# Substitutions in a nanobody against a bacterial FHA domain protein

The target is an FHA domain-containing protein from Pseudomonadota, possibly a single domain of it: MASLSQLVDSVVVTTFEVDKPEVRVGRRADNDIRIDEISVSGHHALIECVANAYLEGTVDYYITDRSSTNGTFVNDLRISDRQRLNSGDRVRIGWNEFRFVDEDESAMEKTAYILD

The binder is a 124-residue nanobody, which starts as: QVQLQESGGGLVQAGGSLRLSCTVSGRTSSRYAIGWFRQAAGKGREFVAAMSWDSGRTYHTDSVKGRFTISKDSAKNTMYLQMNSLKPEDTAVYYCAHISDGDDSEDDNPYYNWGQGTQVTVSS

A model of the two together, with the target as the first chain:
Amino acid sequence: MASLSQLVDSVVVTTFEVDKPEVRVGRRADNDIRIDEISVSGHHALIECVANAYLEGTVDYYITDRSSTNGTFVNDLRISDRQRLNSGDRVRIGWNEFRFVDEDESAMEKTAYILD
Amino acid sequence: QVQLQESGGGLVQAGGSLRLSCTVSGRTSSRYAIGWFRQAAGKGREFVAAMSWDSGRTYHTDSVKGRFTISKDSAKNTMYLQMNSLKPEDTAVYYCAHISDGDDSEDDNPYYNWGQGTQVTVSS
């Protein structure tokens, strides 16, 4: 289970589920995640869920910018190519800030830490 | 048709403050924002801060949060960028921009009208 939580002044105001193989993000209503804010392009970004061939029952997440006017940023760096998302990453779409959470990755990280 | 006039740039020492002004005139759409962008020498133009004109909601890039404040005076059609605790890395040409959805279009992409820019130089 993964989510993209919108932050305003470091406070979560909205949480979106990332629960499809392709999750379209943009200002237009035909997106899976609609951000109705002037800085967001009509079809701004795409989040992909890709099954992990080596870890059964897990998925990897990627984000791609769809030639947006204001860009897509991961941890303050503008992305130009397909970028892997890790749990805890900050994502900015136009002027809108989000935190990406992958509950399966977070649980696996805790397990690995405990075993160390 | 939207016209933007920036002012308030200049030379200031690190730790100092400046206030930029952007006066908006001409025809505007029903929904728009006024934003500040900056461009350091040899770099691309980057977002700094913006405010939705009708709602007053503000946006800041992480590097300026807590140091820069955007505000408006609706009677003067003027947007302000108060810049405190200035650092040498804040040195850039600062541009005011009017951002709209182009009301007469089915295009939902941001549409920009730019000011001419004002230089801010922060000495160490």

Residues are numbered sequentially along each chain, without an antibody scheme. All structures and outcomes here are computed, and none has been confirmed by experiment.

The site consists mostly of target loops. Initially, target W95 is surrounded by nanobody A33 (CDR1), F47 (framework), A50 and Y59 (CDR2), and I99 (CDR3). Nanobody R31, in CDR1, forms a salt bridge with target D36, while the long CDR3 reaches target R27, R28, I38 through G42, T69 and N70. Each trial makes substitutions in the nanobody's parent sequence, meaning the best design so far.

## Trial 1: S52D + Y59F

It seems from the prediction that the S52D + Y59F variant binds more strongly than the starting sequence, so it becomes the parent. Both positions lie in CDR2. S52 has no steady contact, whereas D52 grazes target I38. F59 rests against target E37 and W95 just as tyrosine does, suggesting that the hydroxyl is dispensable. Neither substitution can be credited alone.

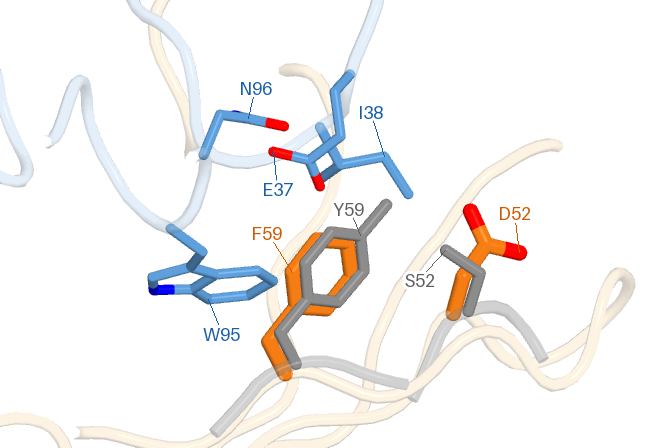
Y59F and S52D near target E37, I38, W95 and N96, with old side chains gray, new ones orange and target residues blue. Only one of the repeated predictions is pictured each time, with dashes for its possible hydrogen bonds; the discussion ignores those that don't recur across predictions.

## Trial 2: F59I

In the model, F59I appears to compromise binding severely, and F59 stays. Isoleucine still meets target W95 but loses target E37. A flat aromatic ring probably spans the two in a way that a shorter, branched side chain cannot.

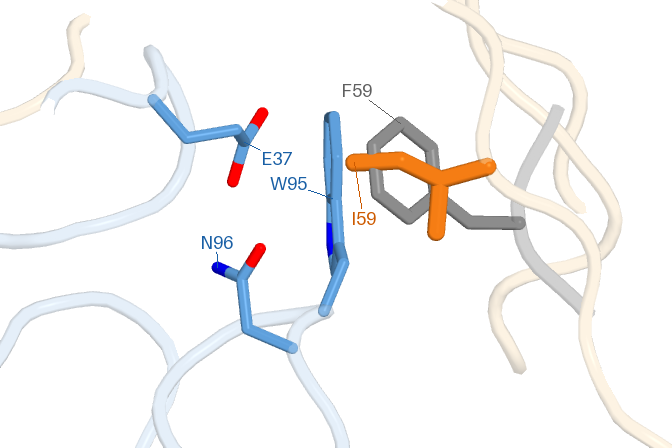
F59I beside target E37, W95 and N96.

## Trial 3: P110F

Once P110F is introduced, the predicted interaction weakens sharply, and the parent stands. P110, in CDR3, nestles against target S39, V40, S41 and T69. Phenylalanine keeps these contacts and adds target I38, but backbone hydrogen bonds from nanobody D107 to target G42 and from nanobody D108 to target R27 disappear. Extra bulk, or the loss of proline's rigidity, may unseat the loop.

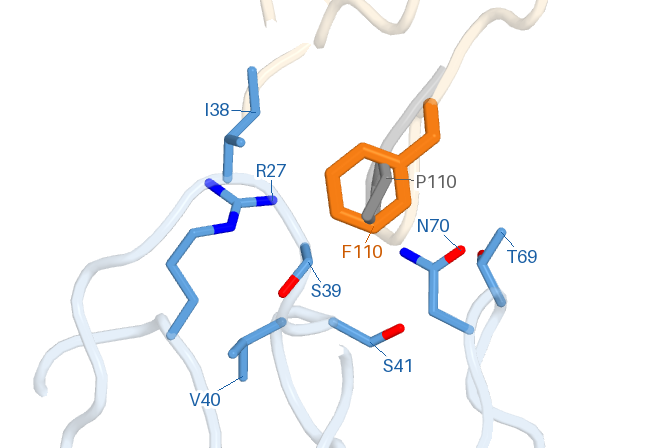
P110F among target R27, I38 through S41, T69 and N70.

## Trial 4: D52Y + D101F + D108N

The D52Y + D101F + D108N variant is predicted to bind less strongly than the parent sequence and is dropped. Y52 gains packing and hydrogen bonds with target E37 and I38. In CDR3, F101 leans on target R27 and I38, but the backbone bond to R27 is gone. Neutral N108 gives up the salt bridge to target R28 and its own backbone bond to R27. These polar losses may outweigh the added packing.

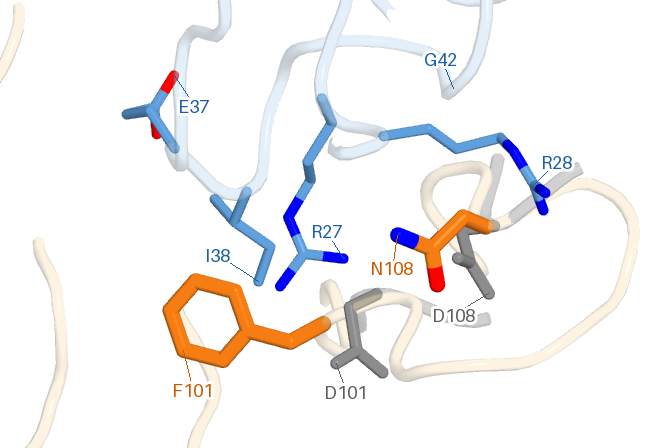
D108N and D101F with target R27, R28, E37, I38 and G42.

## Trial 5: S100P + D101Y + D107E

By the calculation, S100P + D101Y + D107E appears to reduce binding, so these CDR3 changes are set aside. Position 100 only brushes target I38 either way. Y101 lies against target R27, D36 and I38 and hydrogen bonds to D36, while nanobody R31 loses its hold on D36 and I38. The tyrosine may be displacing it. E107 also forfeits the backbone bond to target G42.

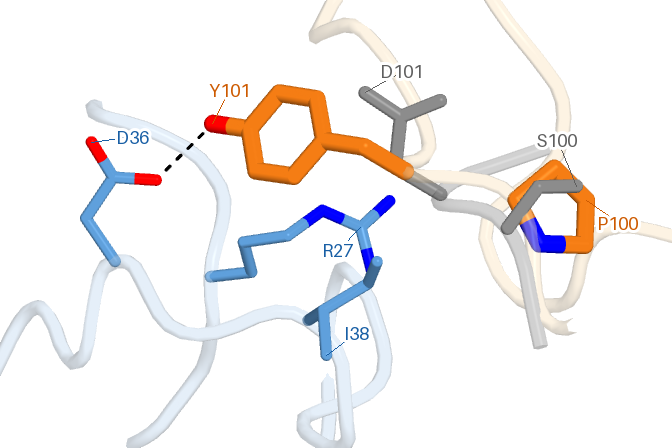
D101Y and S100P near target R27, D36 and I38.

## Trial 6: Y111E

With Y111E in place, the modelled interaction strengthens, and this variant becomes the parent. Neither residue at this CDR3 position touches the target steadily, so contacts do not explain the gain. An effect on loop shape or long-range attraction to the target's arginines is possible.

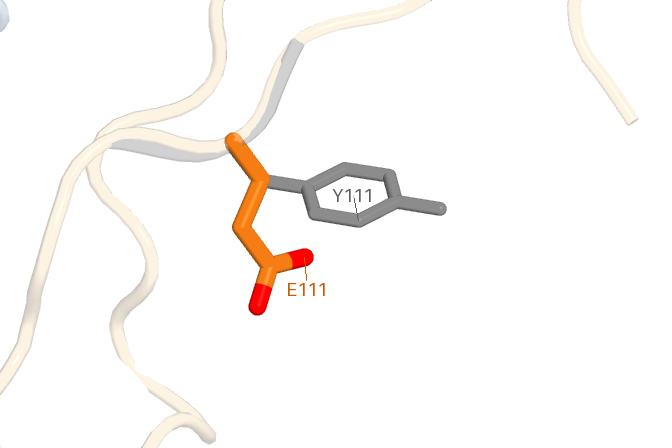
Y111E, with no target residue close enough to be drawn.

## Trial 7: R31E + D108Y + P110Y

The R31E + D108Y + P110Y variant is expected to bind far less strongly than the parent sequence, which is kept. No reliable bound arrangement emerges, so new contacts cannot be described. The substitutions reverse the charge facing target D36, remove an acid that pairs with target R28, and replace the proline. Any of these could contribute.

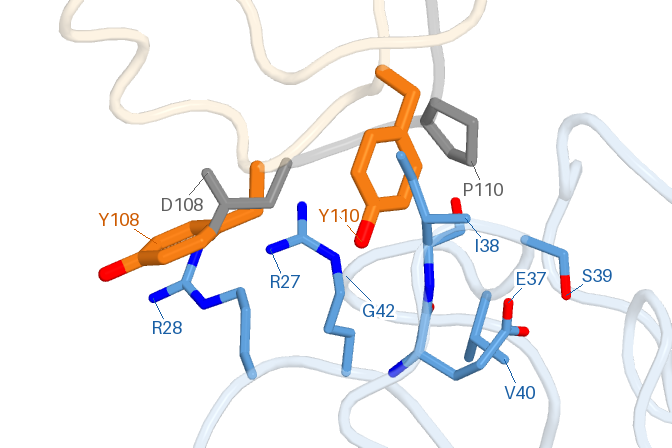
P110Y and D108Y with target R27, R28, E37 through V40, and G42.

## Trial 8: R31N + F59Y

In the prediction, R31N + F59Y appears to impair binding badly and is not retained. Y59 keeps the ring contacts with target E37 and W95. N31, shorter and uncharged, loses the salt bridge and hydrogen bond to target D36 and only skims target R27 and I38. That makes R31N the likelier cause, although the restored hydroxyl may also matter.

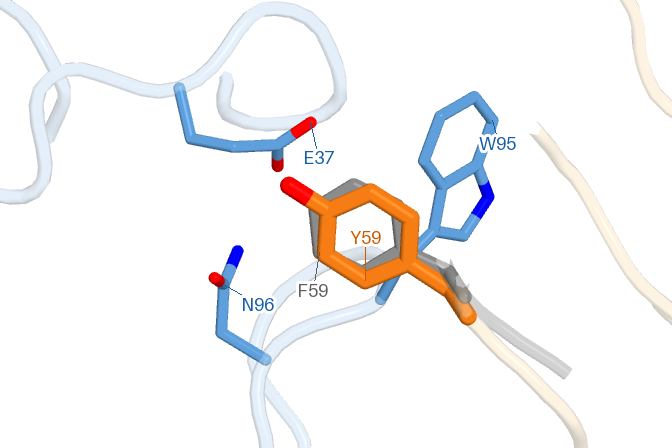
F59Y beside target E37, W95 and N96.

## Trial 9: P110W

Once P110W is made, the computed interaction becomes much weaker, and proline stays. Tryptophan contacts target R27, I38 and V40, abandoning S39, S41 and T69. Nanobody D101 gains a salt bridge to R27 but loses its backbone bond there. As with phenylalanine, a large ring seems to disturb the surrounding fit.

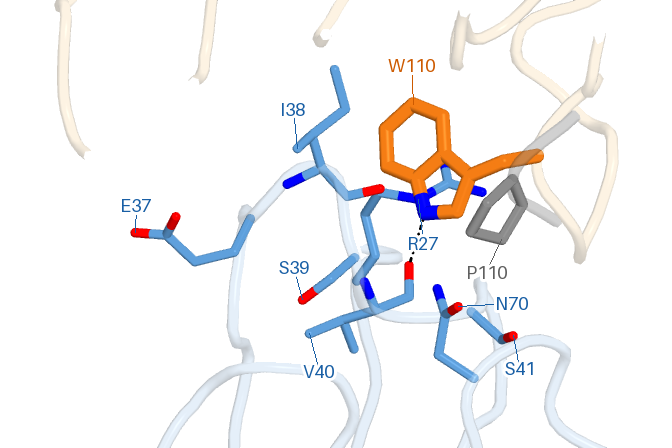
P110W among target R27, E37 through S41, and N70.

## Trial 10: D52N + Y112W

It seems that the D52N + Y112W variant binds far less strongly in the model, leaving the parent unchanged. N52 has only glancing contacts, where D52 by now sits against target I38. In CDR3, W112 retains a hydrogen bond to target N70 but trades packing on T69 and N70 for target W95, which nanobody I99 no longer touches. The larger ring may crowd this area, though its effect is not isolated.

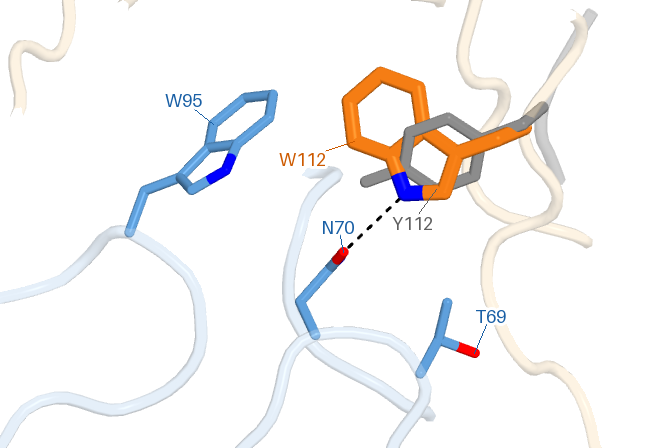
Y112W near target T69, N70 and W95.

## Trial 11: I99V + D107S + N109E

As modelled, I99V + D107S + N109E appears to boost binding, and all three CDR3 substitutions enter the parent. V99 preserves the contact with target W95. The backbone bond at position 107 moves from target G42 to R28. N109 is only loosely engaged, whereas E109 hydrogen bonds to target S41 and T69, whose hydroxyls suit a carboxylate. Nanobody D103 also gains a salt bridge to target R28, and D108 a hydrogen bond to target H43. This polar network plausibly helps, but the credit cannot be divided.

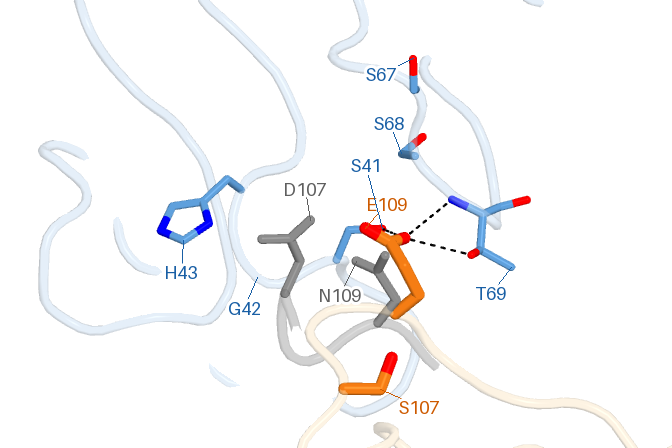
N109E and D107S with target S41, G42, H43 and S67 through T69.

## Trial 12: A50N + V99N

After A50N + V99N is introduced, the predicted interaction weakens drastically, and the pair is discarded. Both original residues lie against target W95, and the variant has no dependable modelled position on the target. Polar amides probably suit this hydrophobic cluster poorly.

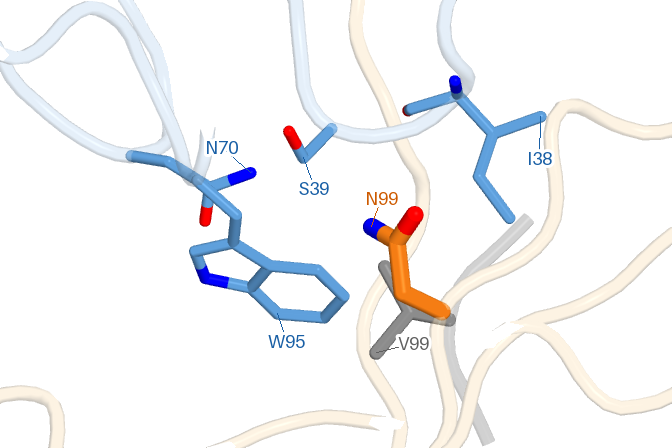
V99N near target I38, S39, N70 and W95.

## Trial 13: E106D

The E106D variant is predicted to bind about as strongly as the parent sequence, which stays in place. This CDR3 substitution shortens the side chain while keeping its charge, and neither version makes a lasting target contact.

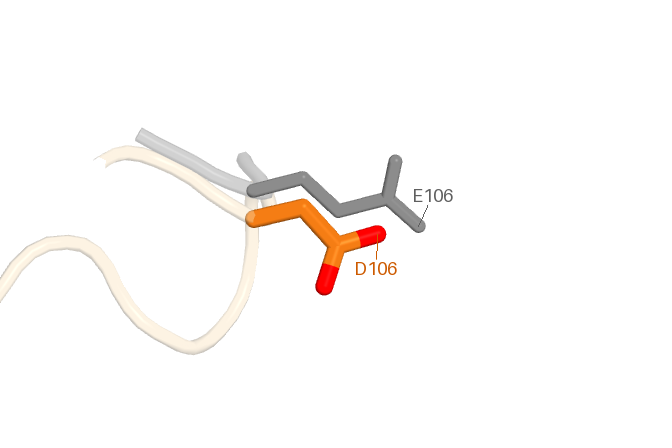
E106D, with no target residue near enough to show.

## Trial 14: Y32F + R57W + P110Y

In the calculation, Y32F + R57W + P110Y appears to harm binding greatly and is not carried forward. Position 32, in CDR1, just brushes target I38 either way, and W57, in CDR2, settles on target V8. Y110 adds hydrogen bonds to the backbone of target V40 and S41, but nanobody D101 loses its hold on target R27. Given the other aromatics tried at 110, tyrosine is the main suspect.

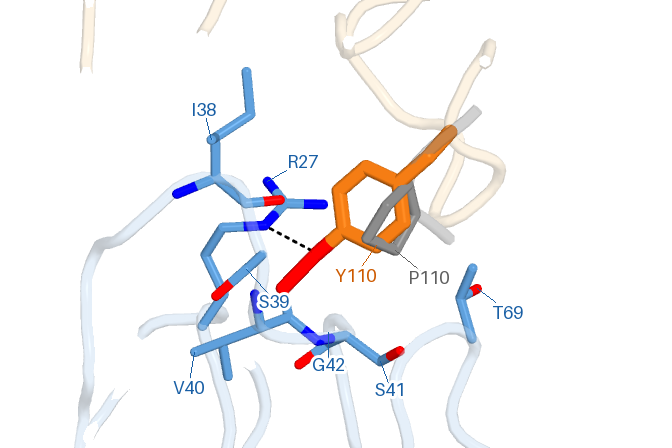
P110Y among target R27, I38 through G42, and T69.

## Trial 15: A33T

Once A33T is introduced, the modelled interaction weakens, so alanine remains. In the parent, A33 touches both target I38 and W95, but threonine keeps only W95. Nanobody D101 and D103 lose their bonds to target R27, although nanobody E106 gains a salt bridge to target R28. The branched side chain may be too large here, shifting CDR3.

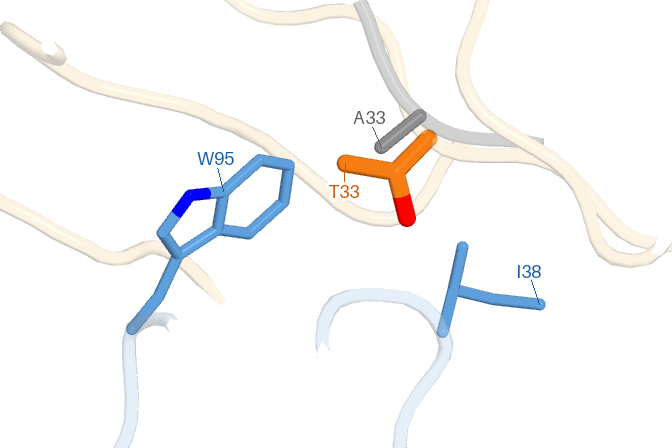
A33T with target I38 and W95.

## Trial 16: V99L + P110A

The V99L + P110A variant is computed to bind far less strongly than the parent sequence and is dropped. L99 reaches beyond target W95 to I38 and S39, while nanobody R31 and A33 lose contact with I38. A110 only grazes target I38 and T69. Leucine may crowd its neighbors, and alanine may fill the proline's place poorly.

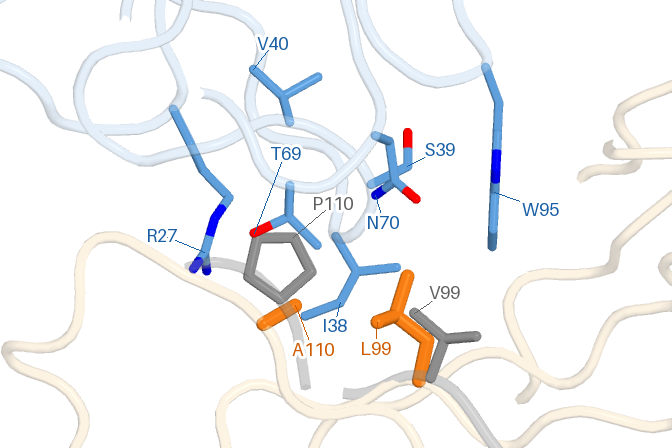
P110A and V99L with target R27, I38 through V40, T69, N70 and W95.

## The resulting design

The best design comes from trial 11 and carries S52D + Y59F + I99V + D107S + N109E + Y111E. It has a confidently modelled interface and is predicted to bind far more strongly than the starting nanobody.

Its sequence is: QVQLQESGGGLVQAGGSLRLSCTVSGRTSSRYAIGWFRQAAGKGREFVAAMDWDSGRTFHTDSVKGRFTISKDSAKNTMYLQMNSLKPEDTAVYYCAHVSDGDDSESDEPEYNWGQGTQVTVSS

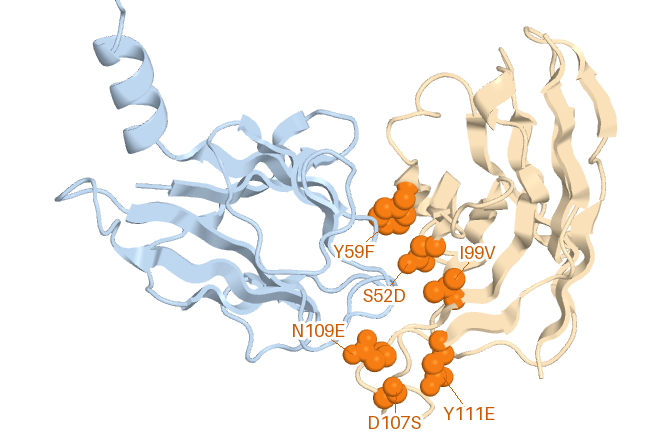
The final complex, with the target pale blue, the nanobody pale orange and side chains that differ from the start shown as orange spheres.

## What this target wants from a binder

Around target W95 and I38, the predictions favor a close nonpolar fit: small nanobody A33 and A50, a compact branched residue at 99, and aromatic F47 and F59, the last also reaching target E37. Against target S39 through S41 and T69, they favor nanobody P110, with Y112 alongside at target T69 and N70.

The polar contacts favor complementary partners. Nanobody R31 pairs with target D36, acidic CDR3 residues D101, D103 and D108 engage target R27 and R28, and E109 bonds to target S41 and T69. Evidence for most of these comes from combined substitutions. Glutamate is also favored over tyrosine at nanobody position 111, despite making no steady contact.

The predictions argue most directly against large rings at 110, isoleucine at 59 and threonine at 33. Less certainly, they disfavor aromatics at 101, amides at 50 and 99, and removal of the charge at 31 or 108. Added bulk often makes new local contacts while costing established ones nearby, so each substitution is best judged across the whole interface.